# Reshaping a minibinder against a DUF2604 protein

The target was a DUF2604 domain-containing protein from Brevundimonas, possibly just one domain of it. The binding site lay mostly along its strands, where a nonpolar patch bordered polar and charged side chains.

Target sequence: MSPQKPDDPSKGPKDKPPNKITITVIYNGAPMPLEVSVNQALQAVLQDALQLFGIGAGPLLFNEAGQELALNQSVKDAGLVEGSRVLLRPRAVAGGVPCG

Starting binder, 93 residues: SPLLRRAARLFRRFLQNVNNEDENEENGEGGEEKRRRRMRRIFRYIETLEELMEMERRRRALRALRRLRRIARRGGSIKEIMRALDEIMRILA

The predicted pose of the binder on its target:
């Protein structure tokens, strides 16, 4: 564990917006909690999600509207907040149009 | 259920971290907002566990339904089919 306090190890001053949030990652309908930093790149979030479910590469991250989330942005840039739900699934094939 | 067990362990770890913060209690507005945020996270873990438990129940029912399908496909008796359906009903009750 880091020498800083567990709930906000990088923050020392007053209760500012948290650097860490809990999102829900859904794979094949199964939800799992994932702790992420708001500054974390979605590419790293994807890797953590794949490991969490014990699956290999291939799936991508989508919001609940079905839009693919660009992996080269941060959690914050993607608009993800405490309690956000994201979908872990392959891009649609053969005529699916979920934009992404 | 491996995902349910894993989610429960993640929740326990979160709670252990919260418990270890007893010297981090902040007075005033910051401390109260921190406690509210913590409670929201706790409820999210609970909701996730509830969803996983419901999924396990449905998966058990689906496995039982697949067994029923095999009985019917191989010409099983009506009594066998009825017993298999009764199992599904018990799971879903």
């Amino acid at each position: 564990m880091s020498p800083q306090k567990p709930d906000d190890p990088s923050k020392g001053p007053k209760d500012k917006p948290p650097n860490k949030i809990t999102i829900t990652v859904i794979y094949n309908g199964a939800p799992m909690p994932l702790e992420v930093s708001v500054n974390q790149a979605l590419q790293a979030v994807l890797q953590d999600a794949l490991q969490l479910f014990g699956i290999g590469a291939g799936p991508l991250l989508f919001n609940e509207a079905g839009q693919e989330l660009a992996l080269n942005q941060s959690v914050k840039d993607a608009g993800l907040v405490e309690g956000s739900r994201v979908l872990l699934r392959p891009r649609a094939v053969a005529g699916g149009v979920p934009c992404g | 259920s491996p995902l349910l067990r894993r989610a429960a362990r993640l929740f326990r770890r979160f709670l252990q971290n919260v418990n270890n913060e007893d010297e981090n209690e902040e007075n005033g507005e910051g401390g109260e907002e921190k406690r509210r945020r913590r409670m929201r996270r706790i409820f999210r873990y609970i909701e996730t566990l509830e969803e996983l438990m419901e999924m396990e129940r449905r998966r058990r029912a689906l496995r039982a339904l697949r067994r029923l399908r095999r009985i019917a496909r191989r010409g099983g008796s009506i009594k066998e089919i009825m017993r298999a359906l009764d199992e599904i009903m018990r799971i879903l009750a």

The binder's first helix rested on the target's Met32, Leu52 and Phe53, while its second ran from the target's Pro18 past Glu35 and Glu82 to Pro31. Each variant was compared with the template, meaning the best design so far. All structures and binding effects here were computed, and none was tested experimentally.

## The arginines facing the target

R6E/R41A was predicted to render the binder less potent. Binder Arg6 had rested on the target's Met32 and Leu52, while Arg41 had hydrogen-bonded to target Thr22 and formed salt bridges with Glu35 and Glu82. The variant had no reliable pose. Alanine cannot make those polar links, though either swap could have been responsible.

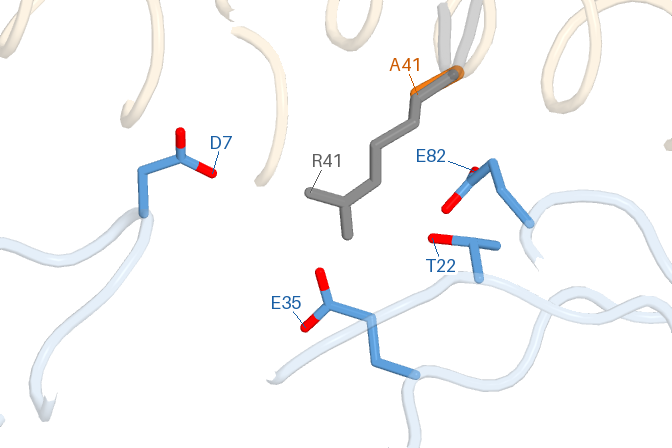
R41A overlaid on the earlier pose near target Thr22, Glu35 and Glu82, with the old side chain gray, the new one orange and target residues blue. The close-ups each come from a single predicted structure, whose polar contacts are dashed; the text counts only contacts that most of the models share.

Applied to the template, G30H/R44Q was computed to be about binding-neutral. Binder position 30, in a loop, made no lasting contact either way. Gln44 only grazed the target, giving up arginine's salt bridge to target Glu82, which suggested that this bridge was dispensable.

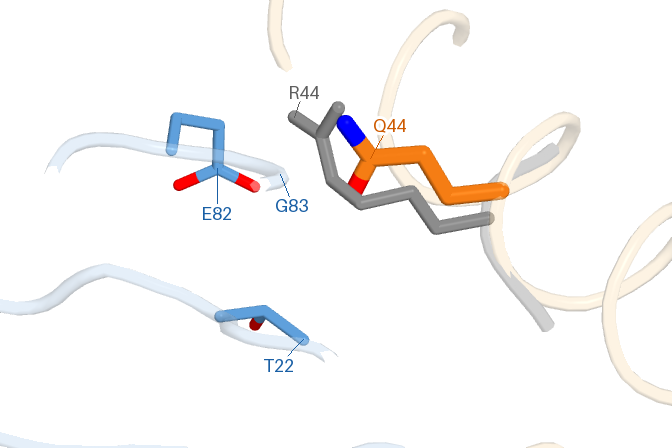
R44Q beside target Thr22, Glu82 and Gly83.

In silico, R6Q/R37H raised predicted affinity, and it became the template. Binder Gln6 stayed on target Met32 and hydrogen-bonded to the backbone of target Leu52. His37 kept the contact with target Pro18, added Glu82 and bonded to the Lys20 backbone. These backbone bonds may have outweighed the loss of both salt bridges to Glu82.

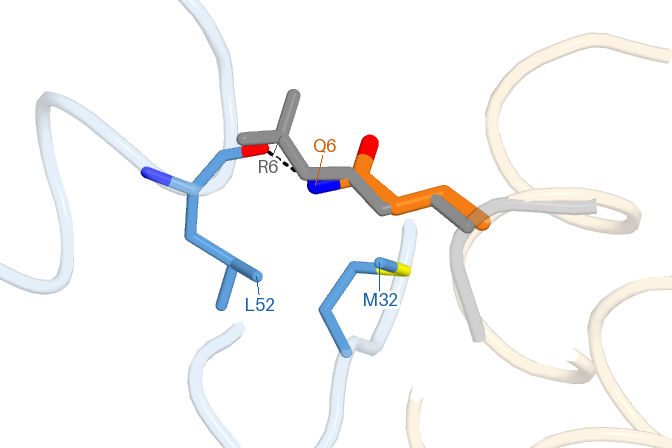
R6Q near target Met32 and Leu52, with the old binder overlaid on the new pose.

## The periphery and the central contacts

N19Y/E29A seemed unfavorable to binding in the model. Neither binder position touched the target consistently before or after, and Thr48 actually gained packing on target Pro33. The contacts did not explain the decline.

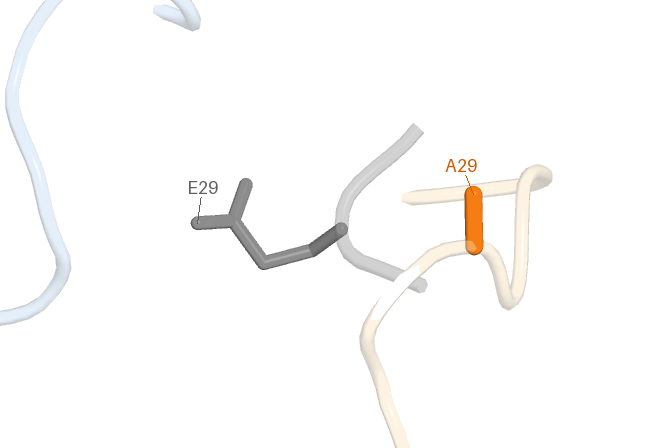
E29A, with the old binder overlaid on the new pose and no target residue close enough to draw.

According to the structural model, L10F/L52E sharply decreased binding. The binder's Leu10 and Leu52 had lain against target Pro33 and Pro31, respectively, and no credible pose remained. Proline rings offer a nonpolar surface, so glutamate's charge may have been unwelcome, or phenylalanine too bulky.

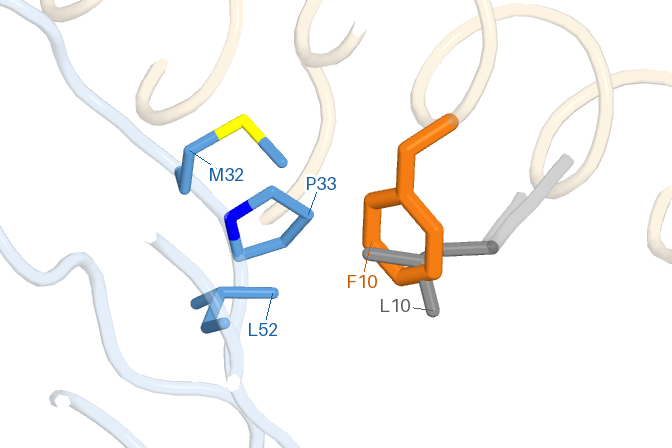
L10F overlaid on the earlier pose near target Met32, Pro33 and Leu52.

A7F/R41A rendered the binder far less potent in the prediction, with no dependable placement. Binder Ala7 had sat against target Met32, where a large ring might not fit. Removing Arg41 also sacrificed its bonds to target Thr22 and Glu35.

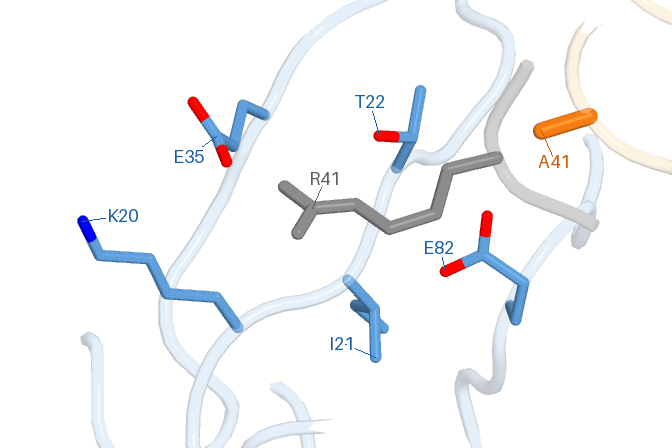
R41A among target Lys20, Ile21, Thr22, Glu35 and Glu82.

On the template, L3H/H37Y was predicted to disfavor binding strongly, and the pose became uncertain. Binder Leu3 had covered target Met32 and Phe53, greasy partners less suited to polar histidine. Tyrosine, meanwhile, may have been unable to reproduce His37's bond to the target's Lys20 backbone.

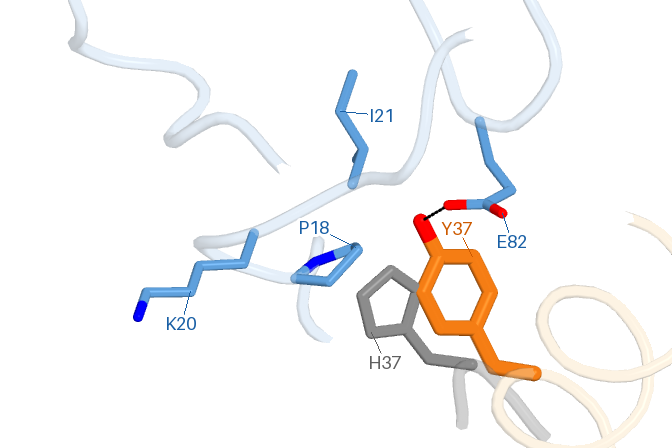
H37Y near target Pro18, Lys20, Ile21 and Glu82.

In silico, A7M/Y45R was expected to lower affinity greatly, and it yielded no trustworthy pose. Methionine added bulk where binder Ala7 met target Met32. Arginine replaced the Tyr45 ring, which had lain across target Thr22 and Pro33 and hydrogen-bonded to Glu35. Crowding or the missing ring could account for the result.

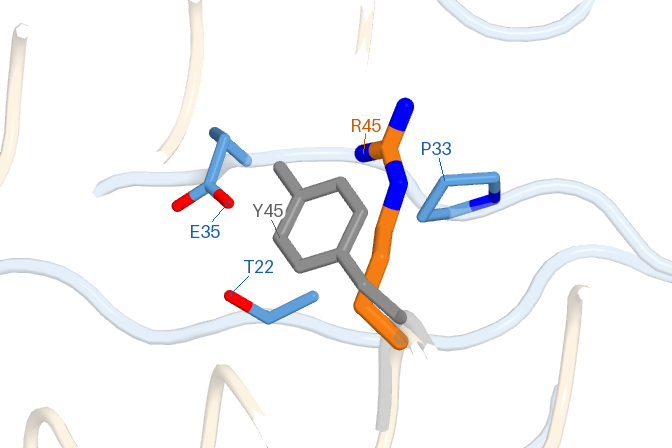
Y45R overlaid on the earlier pose near target Thr22, Pro33 and Glu35.

## The second helix along the strands

R44T/E87R appeared favorable to modeled binding and was carried forward as the template. Binder Arg44 had by then touched only target Gly83, whereas Thr44 also packed on Thr22 and hydrogen-bonded to Glu82. Binder Thr48 gained a bond to target Thr24, Arg41's backbone bonded to target Glu82, and Ala7 reached target Pro33. The shorter side chain perhaps let the helix settle closer. Binder position 87 stayed clear of the target.

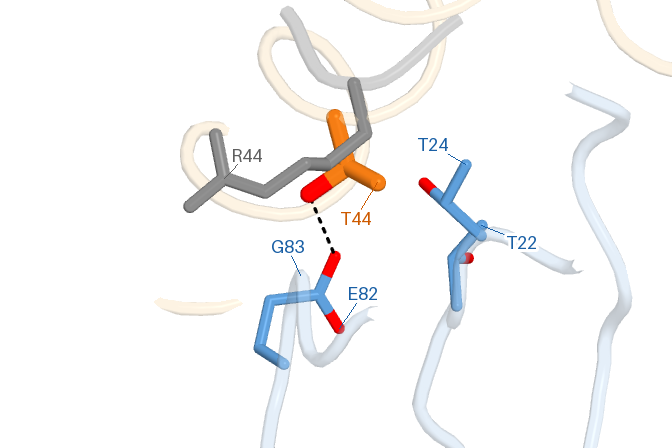
R44T beside target Thr22, Thr24, Glu82 and Gly83.

According to the model, R41K/T48F greatly decreased binding, leaving the pose unresolved. Lysine retained binder Arg41's charge but lacked the branched tip that had linked target Thr22 and Glu35. Phenylalanine removed Thr48's bond to target Thr24 and added bulk against Pro31, Met32 and Pro33. Either could have disrupted the fit.

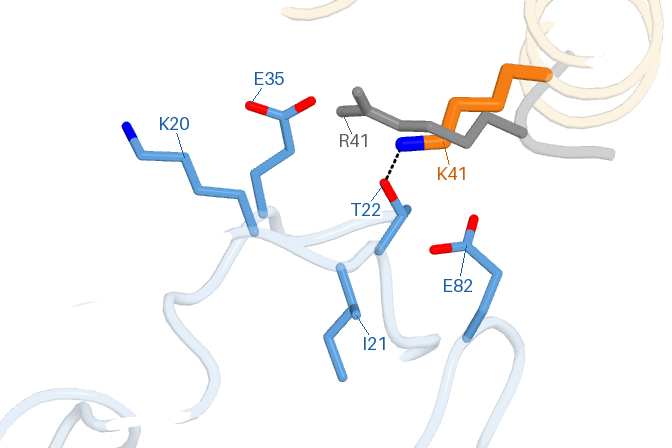
R41K among target Lys20, Ile21, Thr22, Glu35 and Glu82.

E29Y/R40E was predicted to leave the binder about as potent as before. Binder position 29 remained out of contact, and position 40 merely brushed target Glu82 with either charge, which may explain the tolerance. The template was kept.

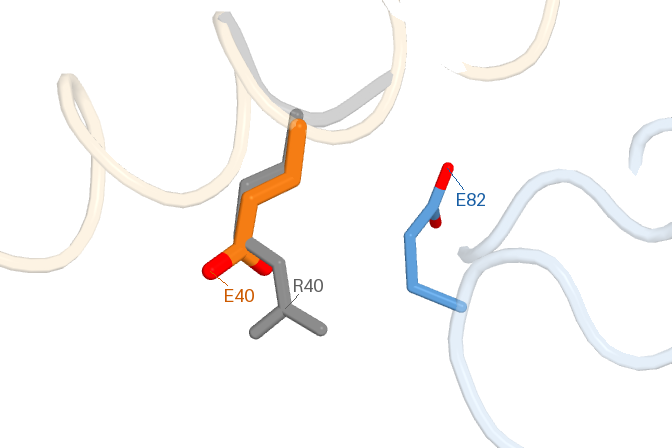
R40E near target Glu82.

Applied to the template, E33R/E51Y strongly disfavored computed binding. Binder Arg33 found a new salt bridge to target Asp15. Tyr51 still packed on target Pro31 but lost glutamate's bridge to Arg85, and binder Thr48's bond to target Thr24 disappeared too. The new charge pair apparently could not compensate.

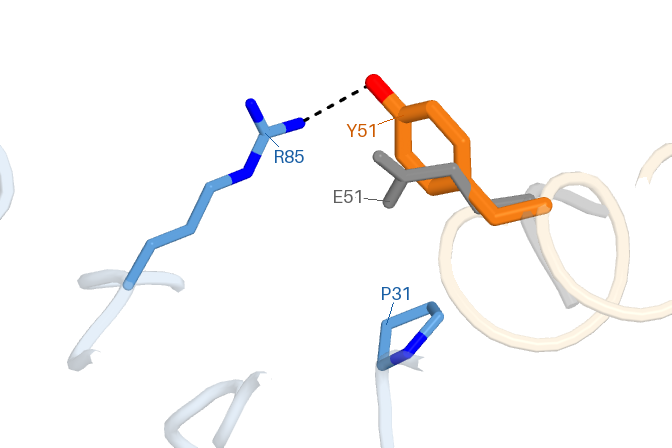
E51Y beside target Pro31 and Arg85.

In silico, E29D/T44R lowered expected affinity. Binder position 29 again made no steady contact, while the restored Arg44 touched only target Gly83. The neighboring contacts to target Thr24, Pro33 and Glu82 that had arrived with Thr44 vanished, supporting the inference that threonine seated the helix better.

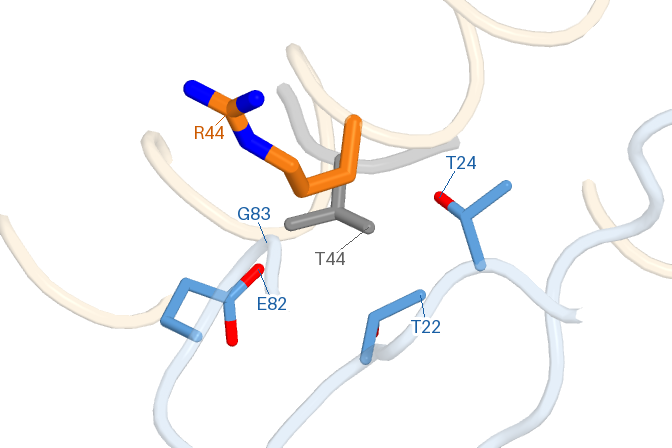
T44R beside target Thr22, Thr24, Glu82 and Gly83.

Y45F/E51Q looked highly unfavorable to binding in the prediction. Binder Phe45 preserved the packing on target Thr22 and Pro33, but Gln51 offered target Arg85 a hydrogen bond in place of a salt bridge, and Ala7 lost touch with target Pro33. Together with E51Y, this pointed toward a need for negative charge at 51, although the missing tyrosine hydroxyl could also have mattered.

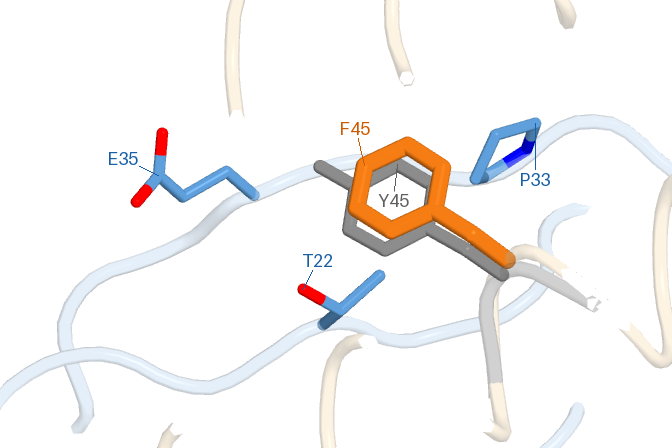
Y45F beside target Thr22, Pro33 and Glu35.

## Around Glu82 and Met32

According to the structural model, R40L/R59Q greatly increased binding, and it became the template. Binder Leu40 only skimmed target Glu82, as arginine had, and position 59 had no lasting contact. The only gain was binder Leu10 packing on target Pro33, too little to explain the size of the effect.

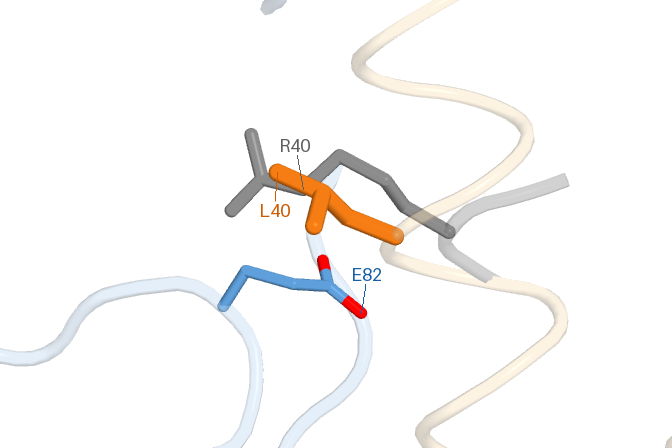
R40L near target Glu82.

A7Q/R41Y was predicted to render the binder far less potent, with no convincing pose. Glutamine put a longer, polar group where binder Ala7 had nestled against target Met32 and Pro33. Tyrosine could not supply Arg41's salt bridge to target Glu35.

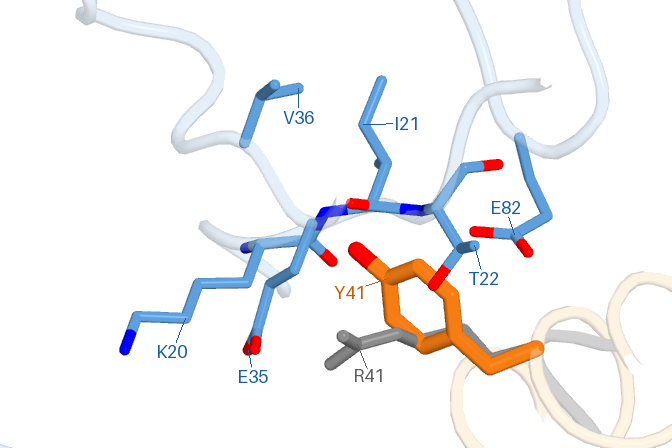
R41Y overlaid on the earlier pose near target Lys20, Thr22, Glu35 and Glu82.

## The complete interface

The best design carried R6Q/R37H, R44T/E87R and R40L/R59Q. Its predicted binding was far better than the starting binder's, and its interface was modeled with confidence, although the backbone bonds from Gln6 and His37 no longer appeared.

Final binder: SPLLRQAARLFRRFLQNVNNEDENEENGEGGEEKRRHRMLRIFTYIETLEELMEMERRQRALRALRRLRRIARRGGSIKEIMRALDRIMRILA

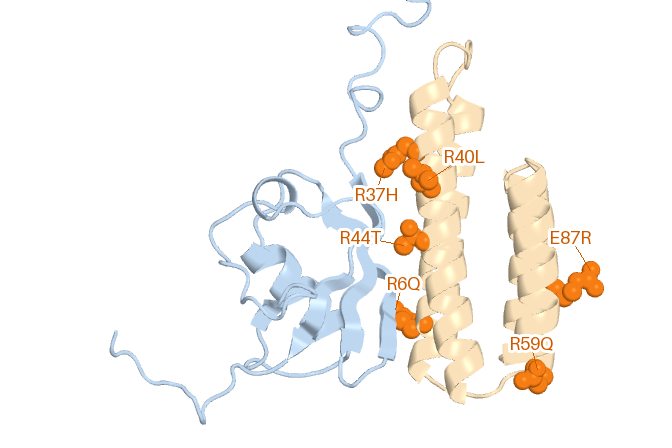
The final complex, with the target pale blue, the binder pale orange and side chains that differ from the start as orange spheres.

The predictions favored nonpolar cover for the target's Pro31, Met32, Pro33 and Phe53, supplied by binder Leu3, a small Ala7, Leu10, the Tyr45 ring and Leu52. They also favored well-placed polar partners: binder Arg41 for target Thr22 and Glu35, Glu51 for target Arg85, and compact threonines at 44 and 48 for target Glu82 and Thr24. At the margins, the preferred combinations included binder Gln6, His37, Leu40 and Gln59.

Because swaps came in pairs, individual preferences remain inferences. Still, the predictions argued against enlarging binder positions 7 or 48, replacing Arg41, neutralizing Glu51, or putting polar side chains in place of the leucines facing the target's nonpolar patch.